User: The target is a PaaI family thioesterase from Bacteroidales.

Target sequence: MEEKEHIHYDQFAKNSGIKLVEAKNGEAIAKMEIRNMHLNGLNLVHGGALFTLADFTLGAAVNSLGGAHVTMSASIHYVKSAKEGTLIGISKQVSAGRTIATYDVEIRLEATNDLIAIVRGNSFKKS

Starting nanobody, numbered sequentially: QVQLQESGGGLVQPGGSLRLSCAASGTLSDRYSLGWYRQAPGKERELVASIFGEDEISYAESVEGRFTISRDNVKNTLYLQMNSLKPEDTAMYYCRDYQSSSWGQGTQVTVSS

Here is the predicted structure of the unmutated complex.
């Protein structure tokens, strides 16, 4: 699948330790094991690491519909801190038009299912 | 929406076995990611076992070697085989579909002598 080839070349996600679990029918799940590189100065998961996982998950979800999409806008709300374990990004399609799609992405800690962050983003279809 | 219903809980002695089942109203052949969680009275809910995609299985350390997660796509059912049960395994057990964020109603497992 062409979208899997694009994800294969995503060096930022690769170097962040993000793994795509599945991307199908406009939805996706991705995982990221928390490592020292993800921590901020308080030894908590960096907000940028959380956003990276969410943006990767959103992109995988929307690109599974075909075509090439980019994130046009996104906002993140940090709900709870995390410091260890595995984070799961779970997409939730809100709407998908011809050109613009809107997604929520939940970031949850696998062990507790705690909601760590939520992102709402809009994608734009380039082609 | 996916509807989930657990069964197979009950009262068992330490060292005993139970098999939990989770029937799904949607299709599991789409390889959605699924898990078993449990919650003991006064404690937070915790992961027991998960299966992501086709073959990425994880267990909580407290149950590794004793519990086995599996699924049957023909029967559209997720299973948890629980062997060598201990009193600390006493909890309400819940099935979870990560994609839909659905939970079952739970099935009680009680391990007591």
């Amino acid at each position: 699948m062409e979208e899997k080839e694009h994800i294969h070349y995503d060096q930022f996600a690769k170097n962040s330790g993000i793994k795509l679990v599945e991307a199908k029918n406009g939805e996706a799940i991705a995982k990221m094991e928390i490592r020292n590189m993800h921590l901020n100065g308080l030894n908590l998961v960096h907000g940028g690491a959380l956003f990276t996982l969410a943006d990767f998950t959103l992109g995988a979800a929307v690109n599974s519909l075909g075509g090439a999409h980019v994130t046009m806008s996104a906002s993140i709300h940090y709900v709870k801190s995390a410091k260890e374990g595995t984070l799961i990004g779970i997409s939730k399609q809100v709407s998908a038009g011809r050109t613009i799609a809107t997604y929520d992405v939940e970031i949850r800690l696998e062990a507790t299912n705690d909601l760590i962050a939520i992102v709402r983003g809009n994608s734009f279809k380039k082609s | 929406q996916v509807q989930l219903q657990e069964s197979g809980g009950g009262l068992v002695q330490p060292g005993g076995s139970l098999r939990l089942s989770c029937a799904a109203s949607g299709t599991l052949s789409d390889r959605y990611s699924l898990g078993w969680y449990r919650q003991a009275p006064g404690k937070e809910r915790e992961l027991v076992a998960s299966i992501f995609g086709e073959d990425e299985i994880s267990y909580a350390e407290s149950v590794e070697g004793r519990f086995t997660i599996s699924r049957d796509n023909v029967k559209n059912t997720l299973y948890l085989q629980m062997n060598s049960l201990k009193p600390e395994d006493t909890a309400m057990y819940y099935c979870r579909d990560y994609q839909s964020s659905s939970w079952g109603q739970g099935t009680q497992v009680t391990v007591s002598s």

The structures and effects on binding are a model's presumably reasonable guesses, and none has been measured.

What happens with glutamate in place of the nanobody's Ser101?

Advisor: Ser101, in CDR3, hydrogen-bonds to the target's Lys92. Predicted binding is much weaker with glutamate, so the starting nanobody remains the working design. The mutant cannot be placed reliably on the target. An acid near lysine looks attractive, but the longer side chain may not fit.

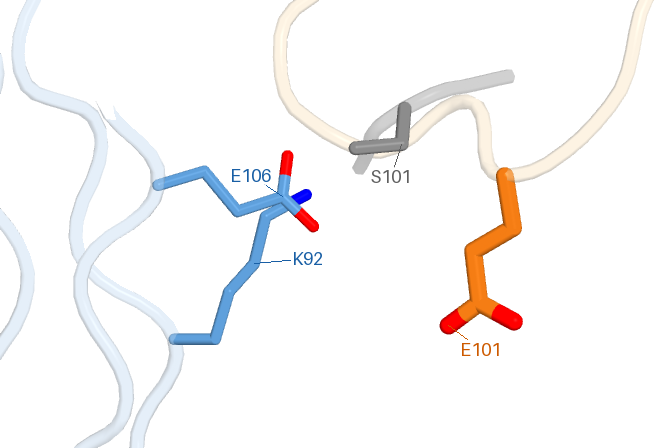
Glutamate (orange) in place of Ser101 (gray), overlaid on the earlier pose, with target Lys92 and Glu106 (blue). These views use one predicted model apiece and draw its polar contacts as dashes; some don't hold up in repeat predictions, and the text doesn't count them.

User: And threonine in place of Ser58?

Advisor: This CDR2 serine only grazes the target's Lys31 and Glu110. The edit is predicted to be helpful and joins the working design. Threonine makes the same faint contacts, so they do not explain the gain.

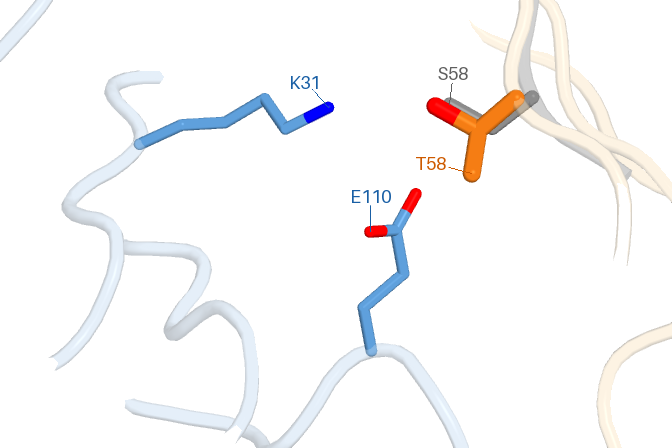
Threonine in place of Ser58, with target Lys31 and Glu110.

User: What about isoleucine in place of Tyr98?

Advisor: Tyr98, in CDR3, rests against the target's Ile88. Predicted affinity is far lower, and tyrosine stays. No dependable binding arrangement emerges, perhaps because a short, branched side chain cannot reach the surface that the ring covers.

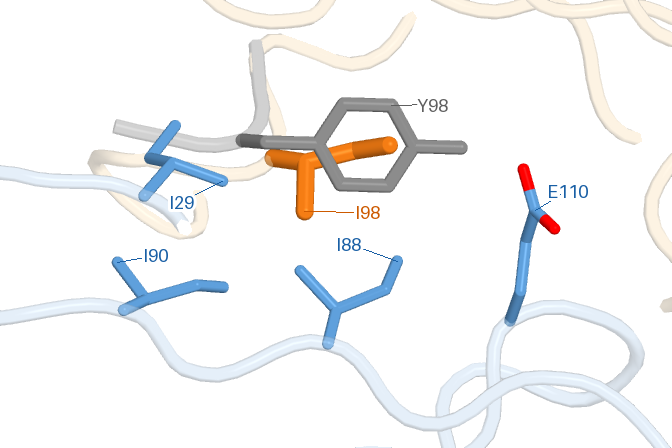
Isoleucine in place of Tyr98, overlaid on the earlier pose, with target Ile29, Ile88, Ile90 and Glu110.

User: How does proline in place of Gly53 fare?

Advisor: Gly53, in CDR2, brushes the target's Val21. Predicted binding is about the same, and the edit is not kept. Proline lies against target Val21 and Glu22, and the binder's Arg96 gains contact with target Asn113. However, the binder's Phe52 loses target Ile29 and Ile88, so the changes may cancel.

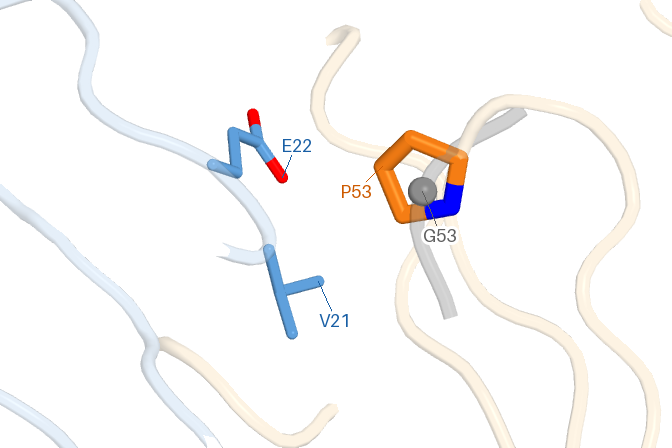
Proline in place of Gly53, with target Val21 and Glu22.

User: What does serine in place of Gln99 do?

Advisor: Gln99, in CDR3, lies against the target's Glu27 and Ile29, hydrogen-bonds to the backbone of target Ser91, and uses its own backbone to bond with target Lys92. The modelled interaction gets much weaker, so glutamine remains. The mutant's placement is uncertain; serine is probably too short to bridge to Ser91.

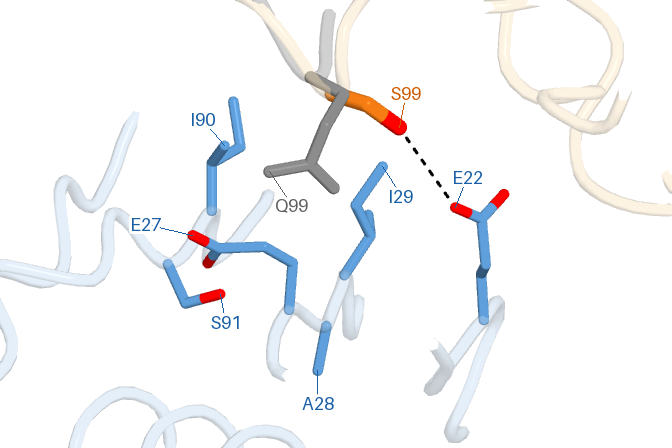
Serine in place of Gln99, with target Glu27, Ile29 and Ser91.

User: And phenylalanine in place of Tyr98?

Advisor: The tyrosine contacts target Ile88, and this edit removes only its hydroxyl. It is predicted to be very harmful and is dropped. The nanobody has no well-defined position on the target. That suggests the hydroxyl matters, although the tyrosine's contacts do not show why.

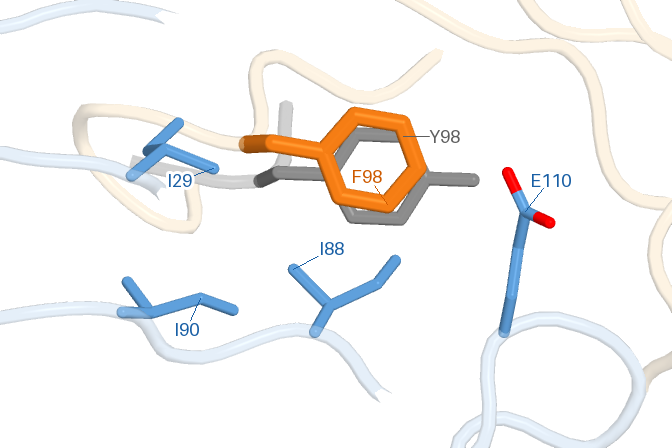
Phenylalanine in place of Tyr98, with target Ile29, Ile88, Ile90 and Glu110.

User: What about asparagine in place of Gln99?

Advisor: Glutamine reaches the target's Ser91 backbone while touching its Glu27, Ile29 and Lys92. With asparagine, predicted affinity is much lower, and the working design is unchanged. No reliable complex is predicted. Asparagine keeps the amide but is one carbon shorter, so, as with serine, reach seems to be the problem.

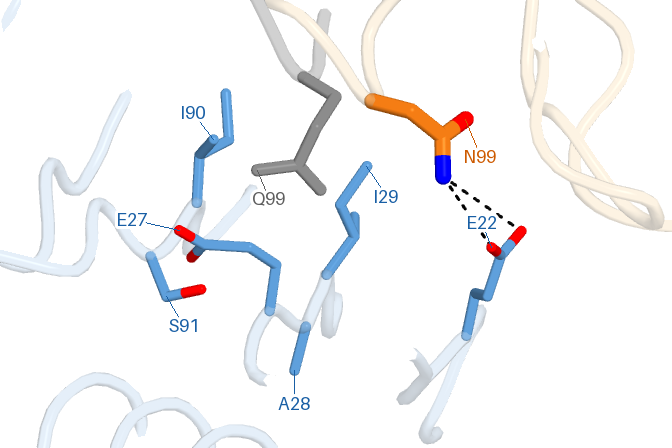
Asparagine in place of Gln99, with target Glu27, Ile29 and Ser91.

User: How about glutamine in place of Phe52?

Advisor: Phe52, in CDR2, covers the target's Val21, Ile29, Lys31 and Ile88. Predicted binding is far weaker, so the edit is discarded. The mutant finds no convincing fit, plausibly because a polar amide is a poor partner for this largely hydrophobic patch on the target's strands.

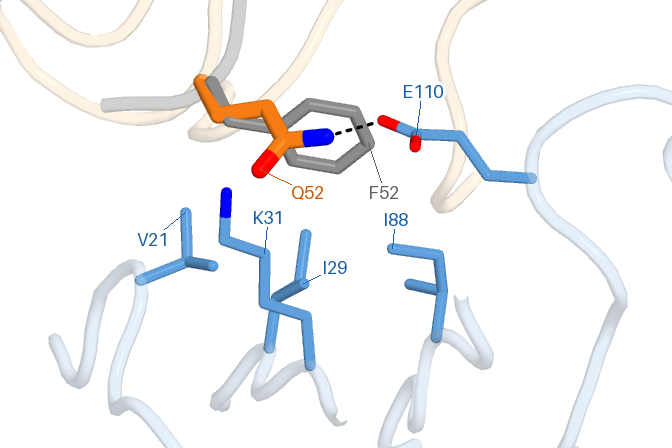
Glutamine in place of Phe52, with target Val21, Ile29, Lys31 and Ile88.

User: What happens with tyrosine in place of Gly53?

Advisor: Glycine makes only glancing contact with target Val21. Tyrosine is predicted to be very harmful and is not adopted. Where this mutant would sit is unclear. Since proline is tolerated, the likelier trouble is the bulk of the aromatic ring rather than the loss of glycine's flexibility.

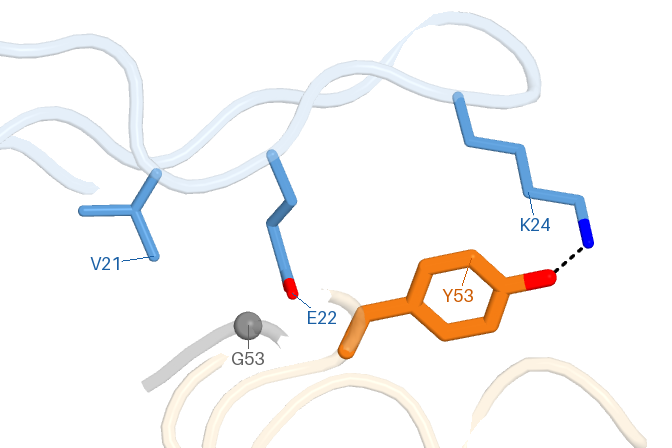
Tyrosine in place of Gly53, with target Val21, Glu22 and Lys24.

User: And lysine in place of Glu56?

Advisor: Glu56, in CDR2, forms salt bridges with the target's Lys19 and Lys31. Reversing its charge makes the modelled interaction much weaker, and glutamate stays. No trustworthy arrangement remains, probably because the new lysine is repelled by those of the target.

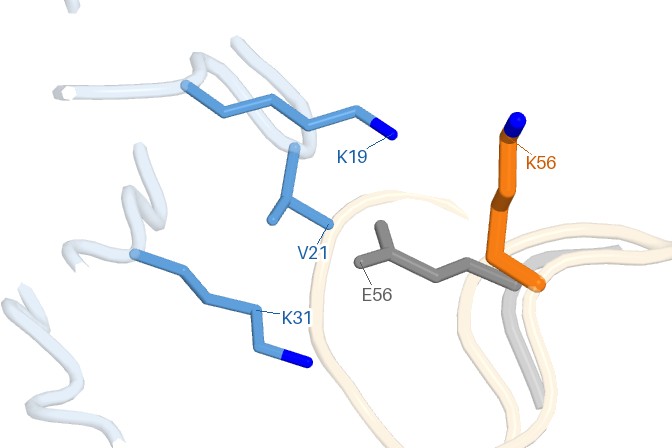
Lysine in place of Glu56, overlaid on the earlier pose, with target Lys19, Val21 and Lys31.

User: What does arginine in place of Ser100 do?

Advisor: Ser100, in CDR3, just reaches the target's Lys92. Predicted affinity is lower, so serine is retained. Arginine finds no lasting partner. Elsewhere, the binder's Arg31 gains a salt bridge to target Glu22, while its Arg96 loses a hydrogen bond to target Asn113. That loss, or the added positive charge near Lys92, may be responsible.

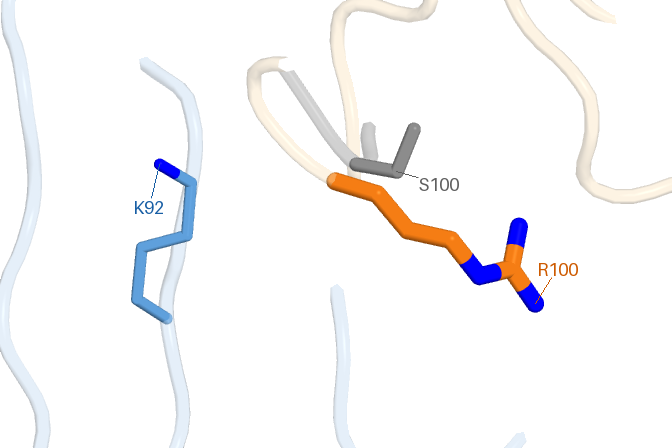
Arginine in place of Ser100, with target Lys92.

User: How does valine in place of Tyr98 fare?

Advisor: The tyrosine leans on target Ile88. With valine, predicted binding is much weaker, and the edit is set aside. The complex cannot be modelled with confidence. Like isoleucine, valine presumably lacks both the reach and the hydroxyl this position favors.

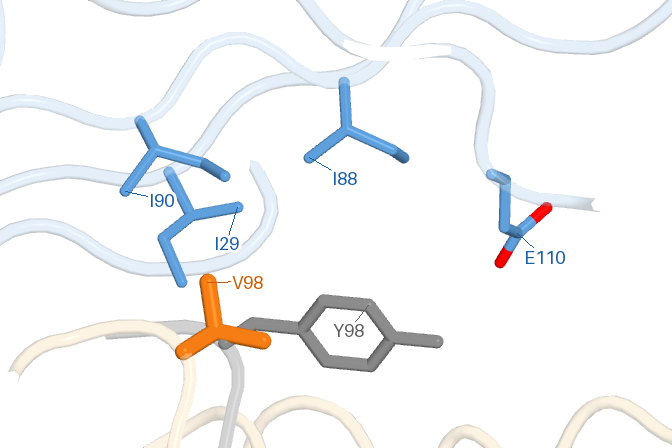
Valine in place of Tyr98, with target Ile29, Ile88, Ile90 and Glu110.

User: What about methionine in place of Phe52?

Advisor: The phenylalanine sits against target Val21, Ile29, Lys31 and Ile88. Predicted binding is much stronger, and this mutant becomes the working design. Methionine keeps Val21 and Ile88, and the binder's framework Tyr37 gains contact with target Thr112. The binder also loses polar links, from Ser50 to target Glu110, from Glu56 to target Lys19, and from the Gln99 backbone to target Lys92.

The contacts alone do not explain so large a gain. A flexible side chain that stays hydrophobic, unlike glutamine, may let the surfaces settle together better than a rigid ring does.

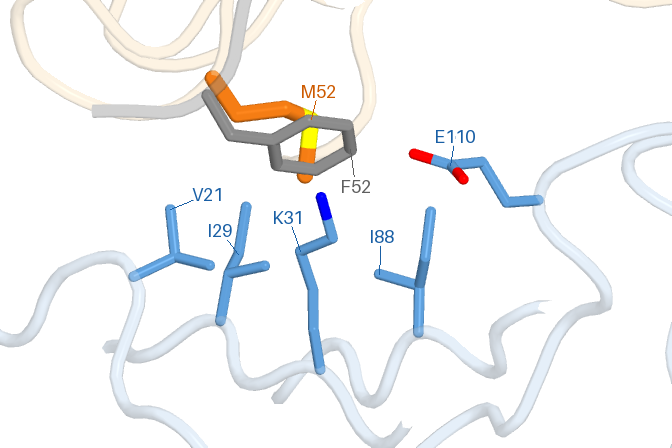
Methionine in place of Phe52, with target Val21, Ile29, Lys31 and Ile88.

User: And tryptophan in place of Arg96?

Advisor: Arg96, in CDR3, holds its positive charge close to the target's Arg108. The modelled interaction gets stronger, and tryptophan is carried forward. Its ring lies against target Arg108 and Asn113, probably trading repulsion for close packing.

Elsewhere in the binder, Met52 shifts from target Val21 to Lys31, Glu56 picks up that valine, Thr58 hydrogen-bonds to that lysine, and Ser33 loses its hydrogen bond to target Glu22.

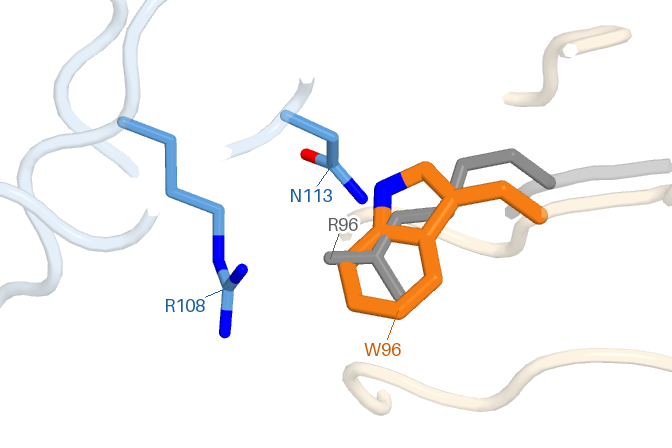
Tryptophan in place of Arg96, with target Arg108 and Asn113.

User: How about alanine in place of Ser100?

Advisor: The serine lightly touches target Lys92. Alanine is predicted to be harmless, but offers no gain and is not kept. It makes the same slight contact, suggesting that the hydroxyl is dispensable and a small side chain is enough.

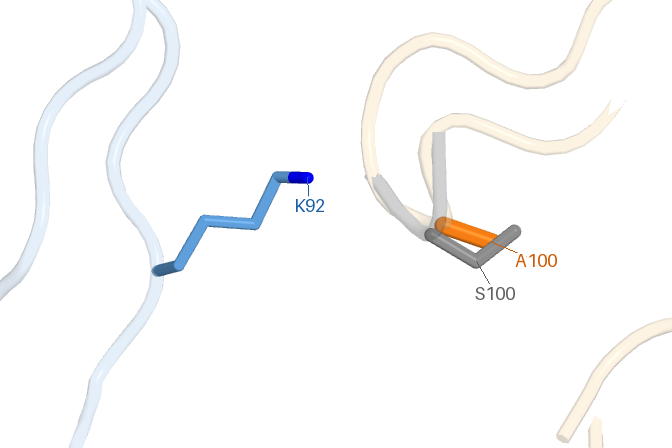
Alanine in place of Ser100, with target Lys92.

User: What happens with asparagine in place of Ser33?

Advisor: Ser33, in CDR1, now only skims the target's Ile29. Predicted affinity is essentially unchanged, so serine stays. Asparagine hydrogen-bonds to target Glu22 and fits against Ile29, but the binder's Met52 loses target Ile88, which may offset those gains.

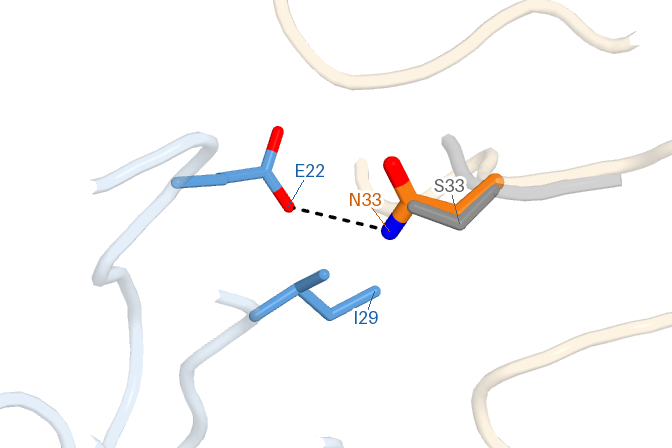
Asparagine in place of Ser33, with target Glu22 and Ile29.

User: What does valine in place of Glu56 do?

Advisor: In the working design, Glu56 pairs with target Lys19 and Lys31 and rests on target Val21. The modelled interaction holds about steady, and the edit is not taken up. Valine keeps only the Val21 contact, while the binder's Asp30 gains a hydrogen bond to target Asn25. The salt bridges thus seem dispensable, and the earlier lysine result more likely reflects repulsion.

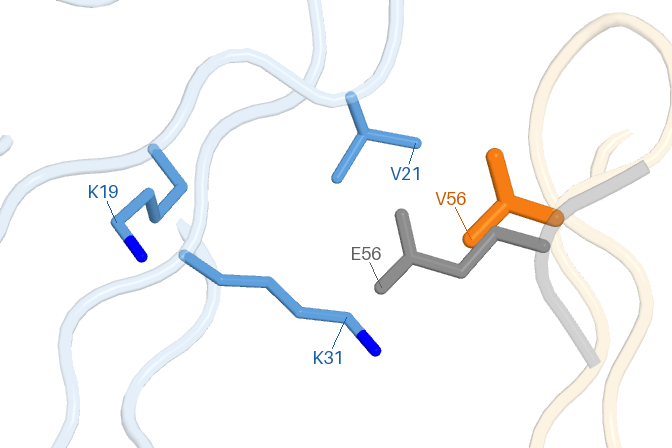
Valine in place of Glu56, with target Lys19, Val21 and Lys31.

User: And lysine in place of Glu54?

Advisor: Glu54, in CDR2, has marginal contact with the target's Glu22. Predicted binding is much the same, and glutamate remains. Lysine hydrogen-bonds to Glu22 through its backbone and forms no salt bridge, which may be why the charge matters little.

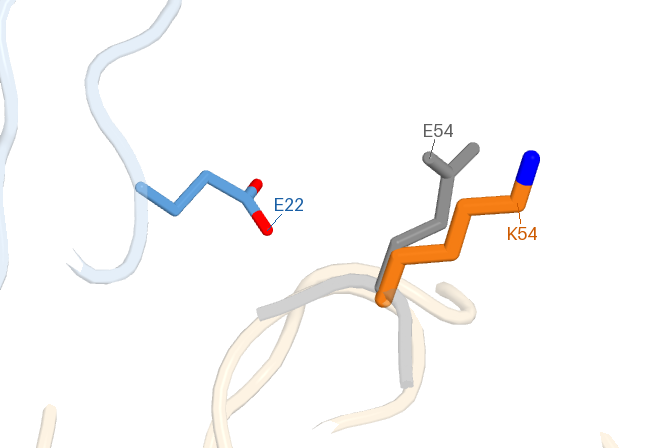
Lysine in place of Glu54, with target Glu22.

User: What about leucine in place of Tyr98?

Advisor: Tyr98 now spans the target's Ile88 and Ile90. Leucine is predicted to be very harmful, so tyrosine stays. Leucine reaches only Ile90. The binder's Met52 and Thr58 also lose their contacts with target Lys31, and its Gln99 loses target Glu27. The full tyrosine appears to help seat both CDR2 and CDR3.

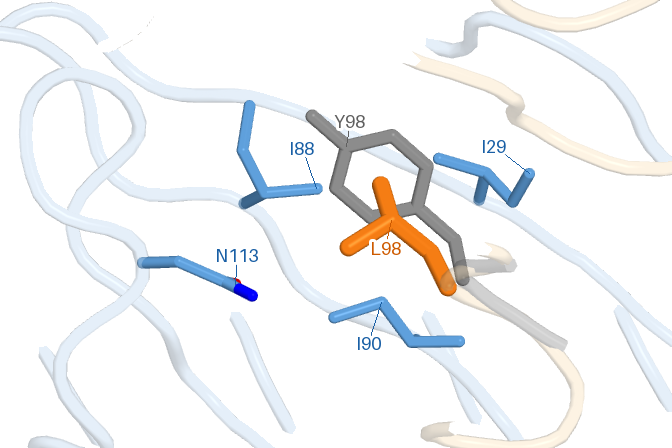
Leucine in place of Tyr98, with target Ile29, Ile88, Ile90 and Asn113.

User: Which design is best overall, and what does this target want from a binder?

Advisor: The best has threonine in place of Ser58, methionine in place of Phe52 and tryptophan in place of Arg96. Its predicted binding is much stronger than the starting nanobody's, and its interface is modelled with confidence.

Final sequence: QVQLQESGGGLVQPGGSLRLSCAASGTLSDRYSLGWYRQAPGKERELVASIMGEDEITYAESVEGRFTISRDNVKNTLYLQMNSLKPEDTAMYYCWDYQSSSWGQGTQVTVSS

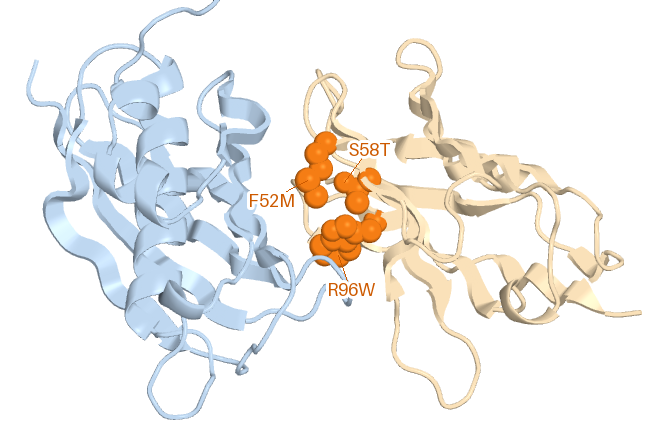
The whole final complex, with the target pale blue, the binder pale orange and the changed side chains as orange spheres.

The predictions favor a CDR3 with tyrosine at 98 over target Ile88 and Ile90, and glutamine at 99, long enough to reach the target's Ser91 backbone. Around them, they favor tryptophan at 96 against target Arg108 and Asn113, and serine at 101, hydrogen-bonded to target Lys92 and Glu106. In CDR2, they favor flexible, hydrophobic methionine at 52, threonine at 58, and glutamate or valine at 56. The binder's framework residues Tyr37, Glu44, Arg45, Leu47 and Trp103 hold the target loop from Glu110 to Asp114, though no edit tests them. Binder positions 33 and 54 tolerate the edits tried.

The predictions argue against replacing the binder's Tyr98, even with phenylalanine, and against shortening Gln99. They also disfavor a polar amide at 52, a bulky ring at 53, glutamate at 101, and positive charge at 56, 96 or 100, each of which lies near a lysine or arginine of the target.